The target, a bacterial type II toxin-antitoxin system toxin of the RelE/ParE family, has the sequence: MEVLILKVQFFKSETGVEPVRKWLKDELSAEDRKTIGEDIKTLQEGFPIGMPLVRSLGDGLWELRSAISGKRITRILFCHDDDKLLLLHGFIKKRQATPKKEINIAAKRRQVASN

The starting design, a 72-residue minibinder, has the sequence: EDELFEVFRELIRLVRKIPDKSYRRIFYRRISKLAQKMDEKEAIEMLKKLIKKAKGMDSEQRVKYLEKFFSQ

Backbone model:
């Protein structure tokens, strides 16, 4: 049986910067990047999946959660369109609820990408 | 909350070792649906039981076990 695997894209700004890729490289260890990579592969194969790994934020935005070293949780905000998952914004969790600031960053990036 | 997430991830790691992509996808989705339909405490206990049984199995045994579990 043929299995549909979603493609992952990093949001790219008008100047060519990919904020999520840069955040992964600059803010996280190689071990933590590997963990997040495994979770992204799970998402690619299983989406749509839900809690506890993935949460819908409404309006077409979703949140991937990854447990990394030091008992920290990362969150990557993304959207789904056709056969693609577009990674919009990544950050380290400081509170249980995702702050509106982070959601606004992802929403703005999604709007830019759709232009 | 955090315990459900950690237990869920532990079971997902065992499923990730299954070579067949179709089985991995099916089980990821079924495990997620199971965790959503039960209250948090029941879900944690159920997922822990699945992990305990699946940990000692090879991939072929895991597929058969999980297929049987989810057919019930």
């Amino acid at each position: 049986m043929e299995v549909l695997i979603l493609k992952v894209q990093f949001f790219k700004s008008e100047t060519g910067v990919e904020p999520v890729r840069k955040w992964l490289k600059d803010e996280l260890s190689a071990e933590d990047r590997k963990t997040i990579g495994e979770d992204i592969k799970t998402l690619q194969e299983g989406f749509p999946i839900g809690m506890p790994l993935v949460r819908s934020l409404g309006d077409g935005l979703w949140e991937l959660r990854s447990a990394i070293s030091g008992k920290r949780i990362t969150r990557i905000l993304f959207c789904h369109d056709d056969d693609k998952l577009l990674l919009l914004h990544g950050f380290i969790k400081k509170r249980q609820a995702t702050p509106k600031k982070e959601i606004n960053i992802a929403a703005k990036r999604r709007q830019v990408a759709s232009n | 909350e955090d315990e459900l997430f950690e237990v869920f991830r532990e079971l997902i790691r065992l499923v990730r070792k299954i070579p067949d992509k179709s089985y991995r996808r099916i089980f990821y989705r079924r495990i997620s649906k199971l965790a959503q339909k039960m209250d948090e405490k029941e879900a944690i206990e159920m997922l822990k039981k699945l992990i305990k049984k699946a940990k000692g199995m090879d991939s072929e045994q895991r597929v058969k076990y999980l297929e049987k579990f989810f057919s019930q």

The site comprises a target helix carrying Asp39, Thr42, Glu45 and Gly46, the following loop from Phe47 to Leu53, and strand residues Arg65, Ala67 and Ile73. The binder covers it with helices 1 and 2. All structures and changes in binding described here are computed predictions, unconfirmed by measurement.

## Round 1: Arg25 and Ser71

After Arg25 to Lys and Ser71 to Ala, the modelled interface is plausibly as stable as before. In helix 2, Arg25 rests against target Val3, whereas lysine keeps the charge but only grazes target Glu45 and Gly46. Position 71, in helix 4, makes no lasting contact either way. The starting design is retained.

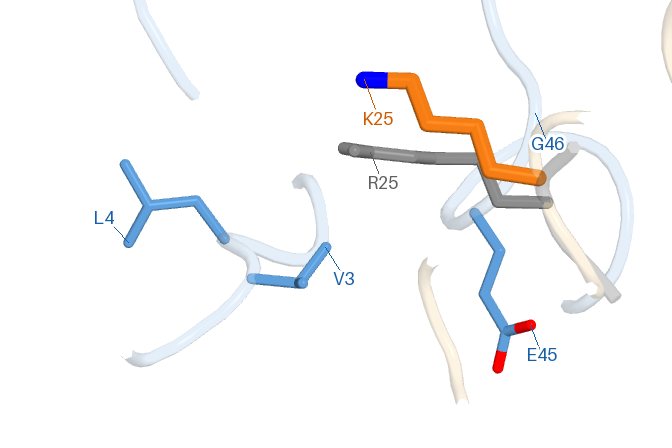
Arg25 to Lys, with the old side chain in gray, the new in orange, and target Val3, Leu4, Glu45 and Gly46 in blue. Each close-up shows one of several predicted models, with close polar atoms joined by dashes; the discussion ignores those that don't recur across predictions.

## Round 2: Arg16 and Arg29

The variant with Arg16 to Asn and Arg29 to Met shows poorer predicted binding and is dropped. Arg16, in helix 1, hydrogen-bonds to target Thr42, and Arg29, in helix 2, to the backbone of target Gly46 and Phe47. Asparagine is shorter and methionine cannot donate such bonds, but the variant cannot be placed reliably, and neither edit can be singled out.

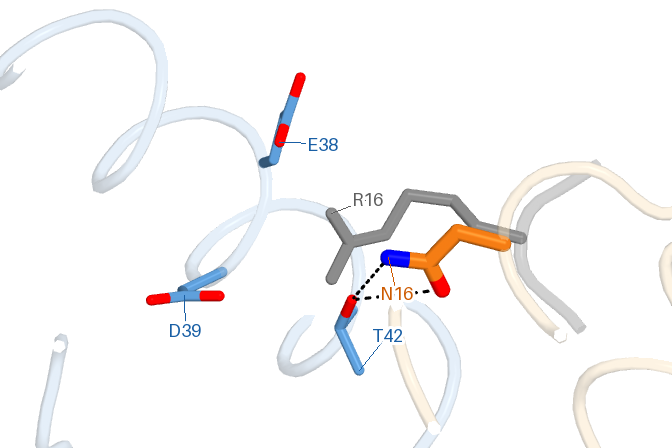
Arg16 to Asn, with target Glu38, Asp39 and Thr42.

## Round 3: Tyr28

For Tyr28 to His, the computed binding outlook is likely negative. Tyr28, in helix 2, lies against target Thr42 and Glu45. The smaller, more polar histidine may cover this patch less well, although its placement is too uncertain to tell. Tyrosine stays.

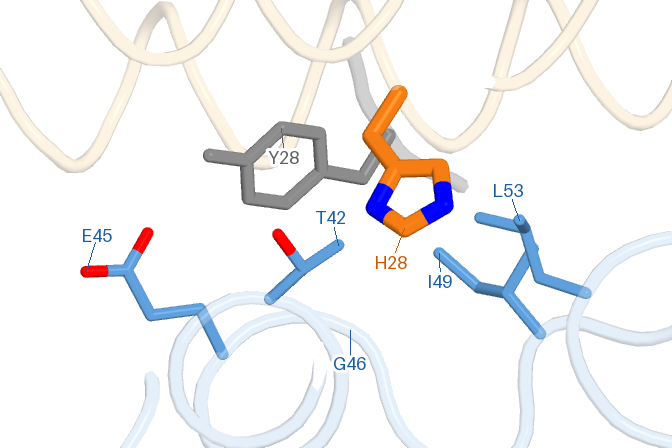
Tyr28 to His, with target Thr42, Glu45, Gly46, Ile49 and Leu53.

## Round 4: Phe5

Against the starting design, Phe5 to Leu is predicted to bind far better. From helix 1, phenylalanine contacts target Pro52, Arg65, Ala67 and Ile73. Leucine keeps these and adds target Leu53 and Ser66, while binder Glu1 gains a salt bridge to target Lys93. A compact aliphatic side chain may settle between loop and strands more easily than a rigid ring. This becomes the best design so far.

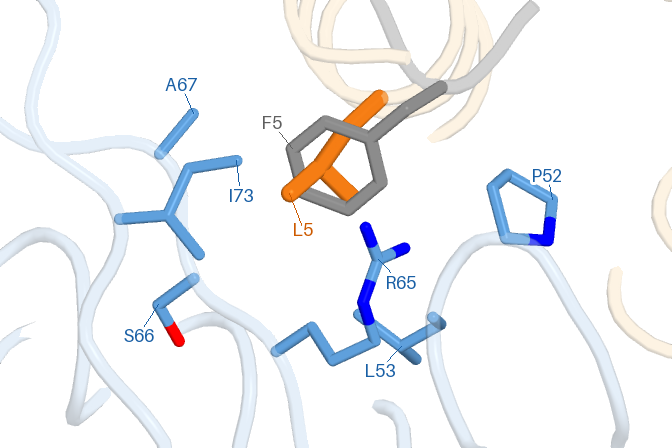
Phe5 to Leu, with target Pro52, Leu53, Arg65, Ser66, Ala67 and Ile73.

## Round 5: Glu6 and Arg30

After Glu6 to Val and Arg30 to Glu, the modelled interface is plausibly more stable, and both edits are carried forward. Position 6, in helix 1, only brushes target Ala67 before and after, and position 30, in helix 2, has no persistent partner on the target. The contacts explain neither the gain nor which edit supplies it.

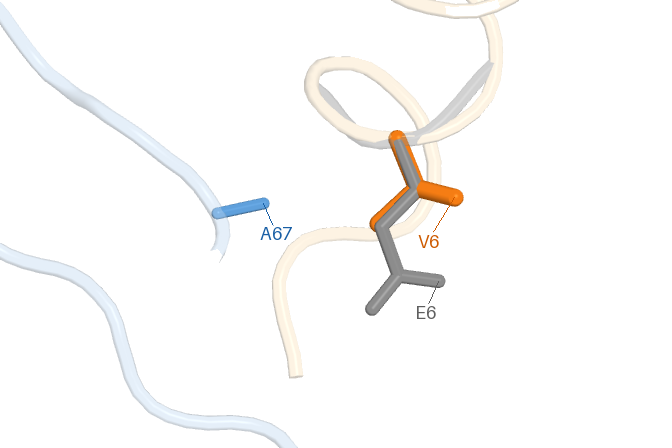
Glu6 to Val, with target Ala67.

## Round 6: Arg29

The Arg29 to Gln variant shows essentially unchanged predicted binding and is not adopted. Arginine hydrogen-bonds to the target backbone at Gly46 and Phe47, and glutamine at Gly46 and Pro48. Binder Arg25 also picks up backbone bonds to target Glu45 and Phe47. Hydrogen bonding may therefore matter more than charge at position 29.

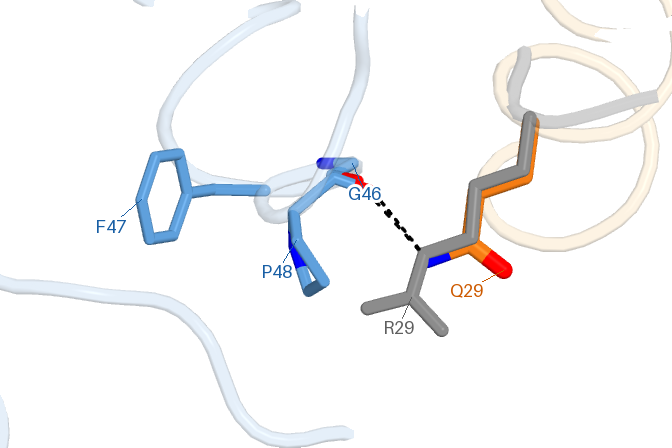
Arg29 to Gln, with target Gly46, Phe47 and Pro48.

## Round 7: Ala35

For Ala35 to His, the computed outlook is strongly negative. Ala35, in helix 2, just reaches target Pro52. Histidine presses against target Met51, and although hydrogen bonds appear elsewhere, binder Ser32 and Gln36 lose theirs to the target backbone at Gly50 and Met51, respectively. The ring probably crowds the loop, and alanine is kept.

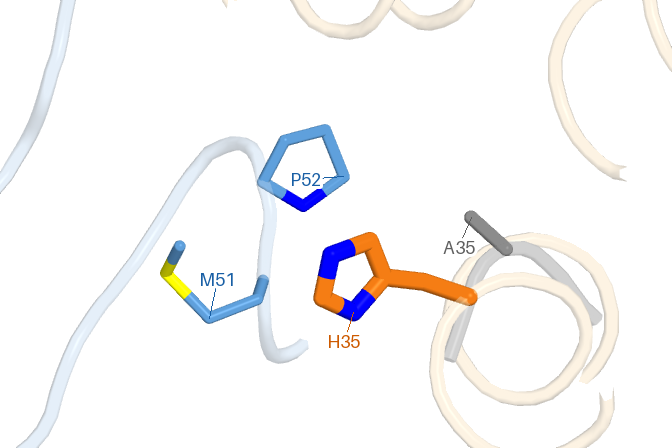
Ala35 to His, with target Met51 and Pro52.

## Round 8: Tyr28

Compared with the best design so far, Tyr28 to Arg is predicted to bind worse and is set aside. Arginine forms a salt bridge and a backbone hydrogen bond with target Glu45, but gives up tyrosine's packing against target Thr42. Together with the histidine result, this suggests that the patch favors nonpolar coverage over added polar bonds.

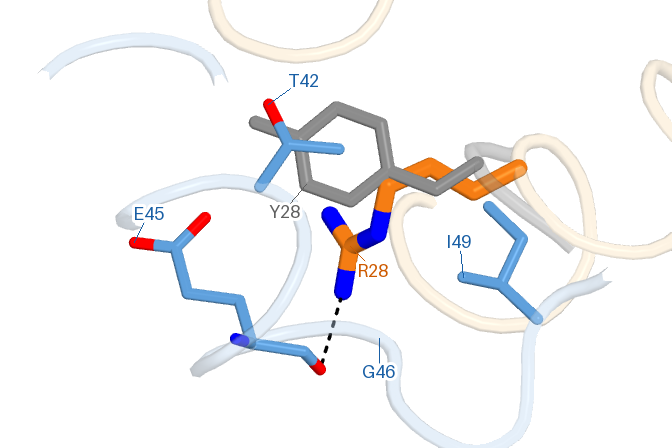
Tyr28 to Arg, with target Thr42, Glu45, Gly46 and Ile49.

## Round 9: Gln36

After Gln36 to Trp, the modelled interface is plausibly less stable. Gln36, in helix 2, both leans on target Met51 and hydrogen-bonds to its backbone. Tryptophan preserves only the packing, and its larger surface apparently cannot make up for the amide's bond. Glutamine remains.

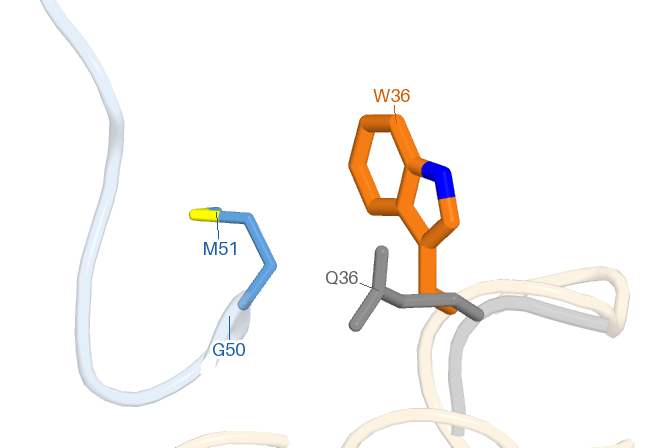
Gln36 to Trp, with target Gly50 and Met51.

## Round 10: Arg25 and Arg29

The variant with Arg25 to Met and Arg29 to Phe shows much poorer predicted binding and is discarded. Methionine maintains the contacts with target Val3 and Glu45. Phenylalanine loses the backbone bonds to target Gly46 and Phe47 and finds no stable replacement. This points toward position 29, though the paired edits prevent firm attribution.

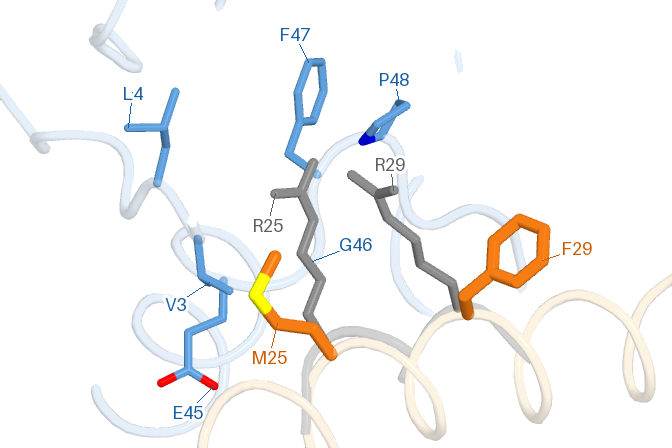
Arg25 to Met and Arg29 to Phe, with target Val3, Glu45, Gly46 and Phe47.

## Round 11: Ala35

For Ala35 to Lys, the expected effect on binding is strongly negative. Alanine's light touch on target Pro52 gives way to no sustained contact, and among other shifts, binder Glu1 loses its salt bridge to target Lys93. Since histidine also fares badly, limited room is a reasonable inference. Alanine again stays.

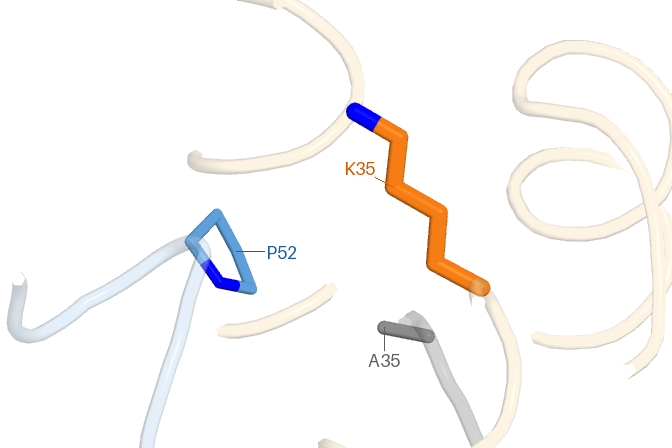
Ala35 to Lys, with target Pro52.

## Round 12: Leu4

Relative to the best design so far, binder Leu4 to Ile is predicted to bind worse and is not kept. Both isomers sit against target Pro52 from helix 1, and binder Tyr28 and Ser32 even gain hydrogen bonds, so the contacts do not explain the decline. Isoleucine's branch near the backbone may suit the helix less well.

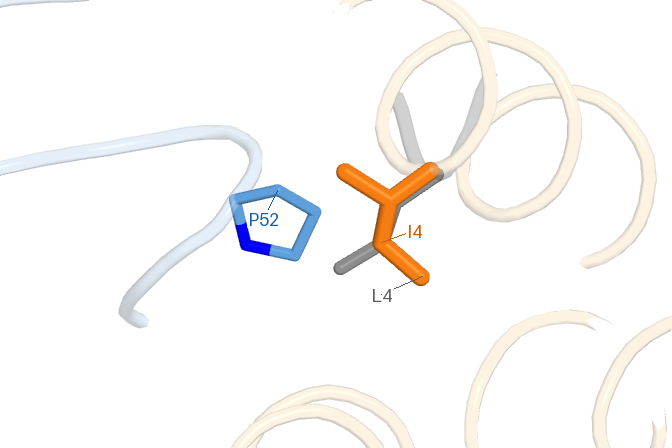
Binder Leu4 to Ile, with target Pro52.

## Round 13: Arg25 and Arg29

After Arg25 to Ala and Arg29 to Phe, the modelled interface is plausibly far less stable. Alanine scarcely reaches target Val3 and Glu45, against which Arg25 rests, and phenylalanine again forfeits the bonds to target Gly46 and Phe47. Phe29 is shared with round 10 and is the likelier cause, although it is not tested alone. Both arginines remain.

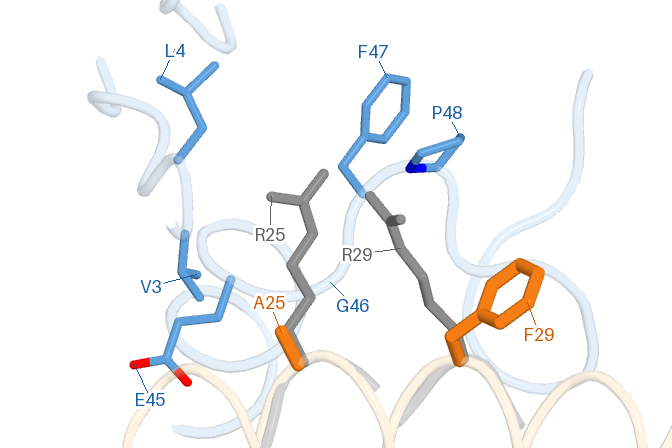
Arg25 to Ala and Arg29 to Phe, with target Val3, Glu45, Gly46 and Phe47.

## Round 14: Ile12

The Ile12 to Ala variant shows better predicted binding and becomes the best design so far. Ile12, in helix 1, bears on target Thr42, which alanine only skims. Binder Arg9 exchanges a salt bridge to target Glu38 for a backbone bond to target Ala67, while binder Leu5 loses contact with target Leu53 and Ser66. Removing bulk may let the helix seat more comfortably, and alanine's preference for helices could also help.

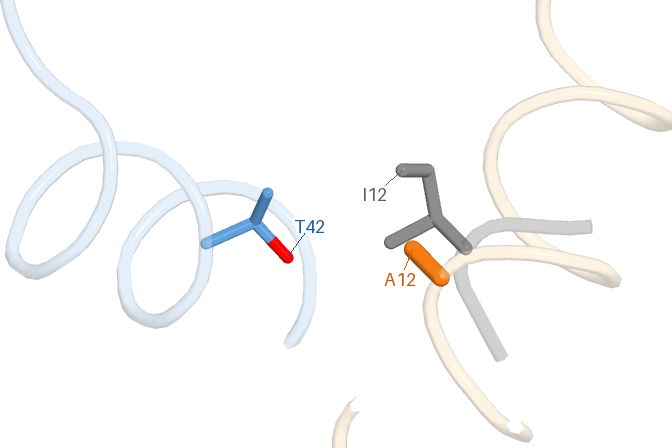
Ile12 to Ala, with target Thr42.

## Round 15: Arg29

For Arg29 to Asn, the computed outlook is likely neutral, so arginine is retained. Arg29 now hydrogen-bonds to the backbone of target Gly46, Phe47 and Pro48. Asparagine keeps the Gly46 bond and touches target Ile49, while binder Arg25 takes over the Phe47 bond. As with glutamine, an uncharged donor seems sufficient.

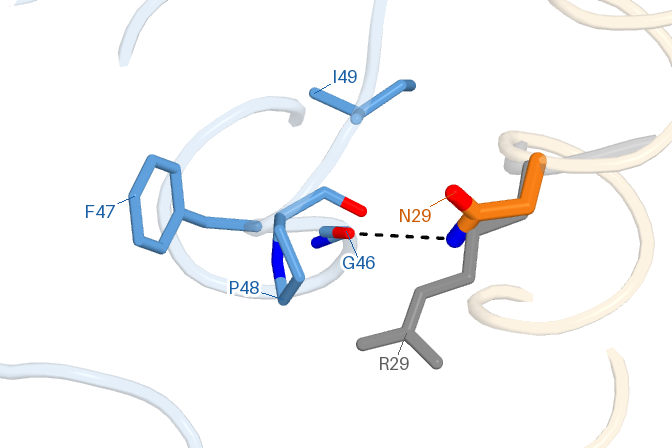
Arg29 to Asn, with target Gly46, Phe47, Pro48 and Ile49.

## Round 16: Tyr28

Set against the best design so far, Tyr28 to Ile is predicted to bind about equally well and is not adopted. Isoleucine covers target Thr42 and Glu45 as tyrosine does. Unlike histidine and arginine it is nonpolar, suggesting that hydrophobic surface matters more than an aromatic ring, at least with binder Ala12 present.

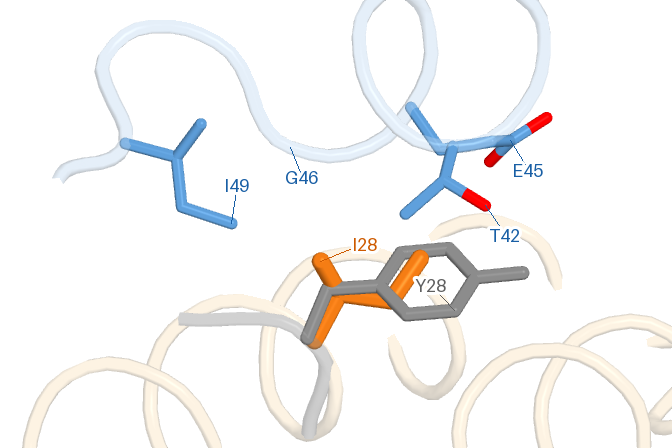
Tyr28 to Ile, with target Thr42, Glu45, Gly46 and Ile49.

## Round 17: Arg9

After Arg9 to Phe, the modelled interface is plausibly less stable. From helix 1, Arg9 contacts target Thr35, forms a salt bridge with target Asp39 and bonds to the backbone of target Ala67. Phenylalanine lies across target Thr35, Glu38 and Asp39 without either polar interaction, probably a poor match for this acidic surface. Arginine is kept.

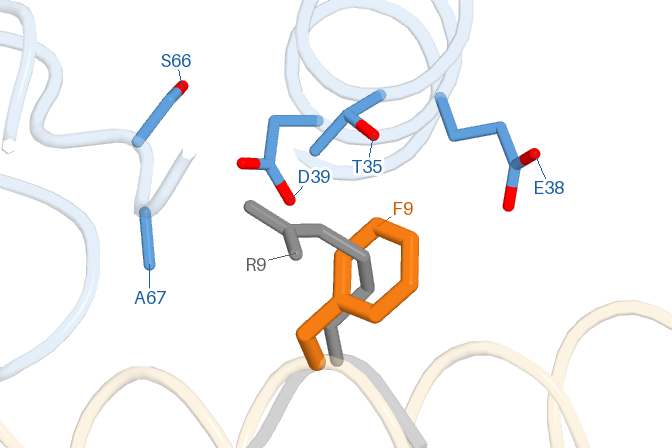
Arg9 to Phe, with target Thr35, Glu38, Asp39, Ser66 and Ala67.

## The final design and the target's preferences

The best design overall carries Phe5 to Leu, Glu6 to Val, Ile12 to Ala and Arg30 to Glu, and is predicted to bind far better than the start. Its sequence is: EDELLVVFRELARLVRKIPDKSYRRIFYREISKLAQKMDEKEAIEMLKKLIKKAKGMDSEQRVKYLEKFFSQ

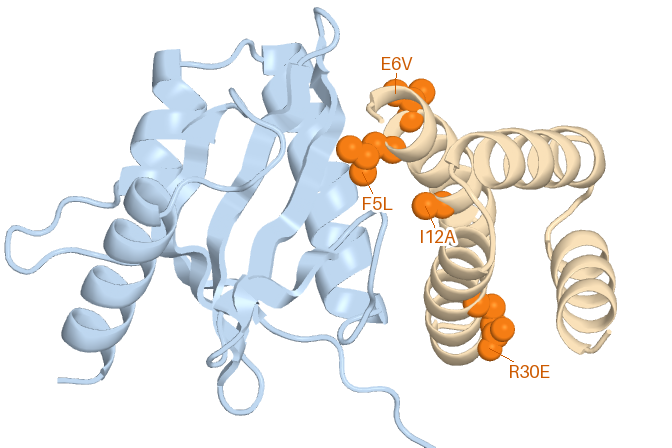
The final complex, with the target in pale blue, the binder in pale orange and the side chains that differ from the start as orange spheres.

On binder helix 1, the predictions favor a hydrophobic cluster of Leu4, Leu5 and Phe8 around target Pro52. Leucine is preferred to isoleucine at position 4, and strongly to phenylalanine at position 5. The target's acidic helix is met by arginines: binder Arg9 pairs with Asp39, Arg13 with Glu38 and Arg24 with Glu45, while Arg16 bonds to Thr42. Of these, only Arg9 is tested alone, and it outperforms phenylalanine.

On helix 2, the predictions favor a largely nonpolar residue at position 28, tyrosine or isoleucine rather than histidine or arginine. The exposed target backbone from Gly46 to Met51 suits hydrogen-bonding side chains from the binder: arginine, glutamine or asparagine at position 29, the unvaried Ser32, and glutamine at position 36. Designs with an aromatic residue at 29 or 36 fare worse.

Added bulk is disfavored at binder positions 12 and 35. Facing target Thr42 and Pro52, respectively, alanine makes little contact at either, yet gives better predicted binding than each larger side chain examined.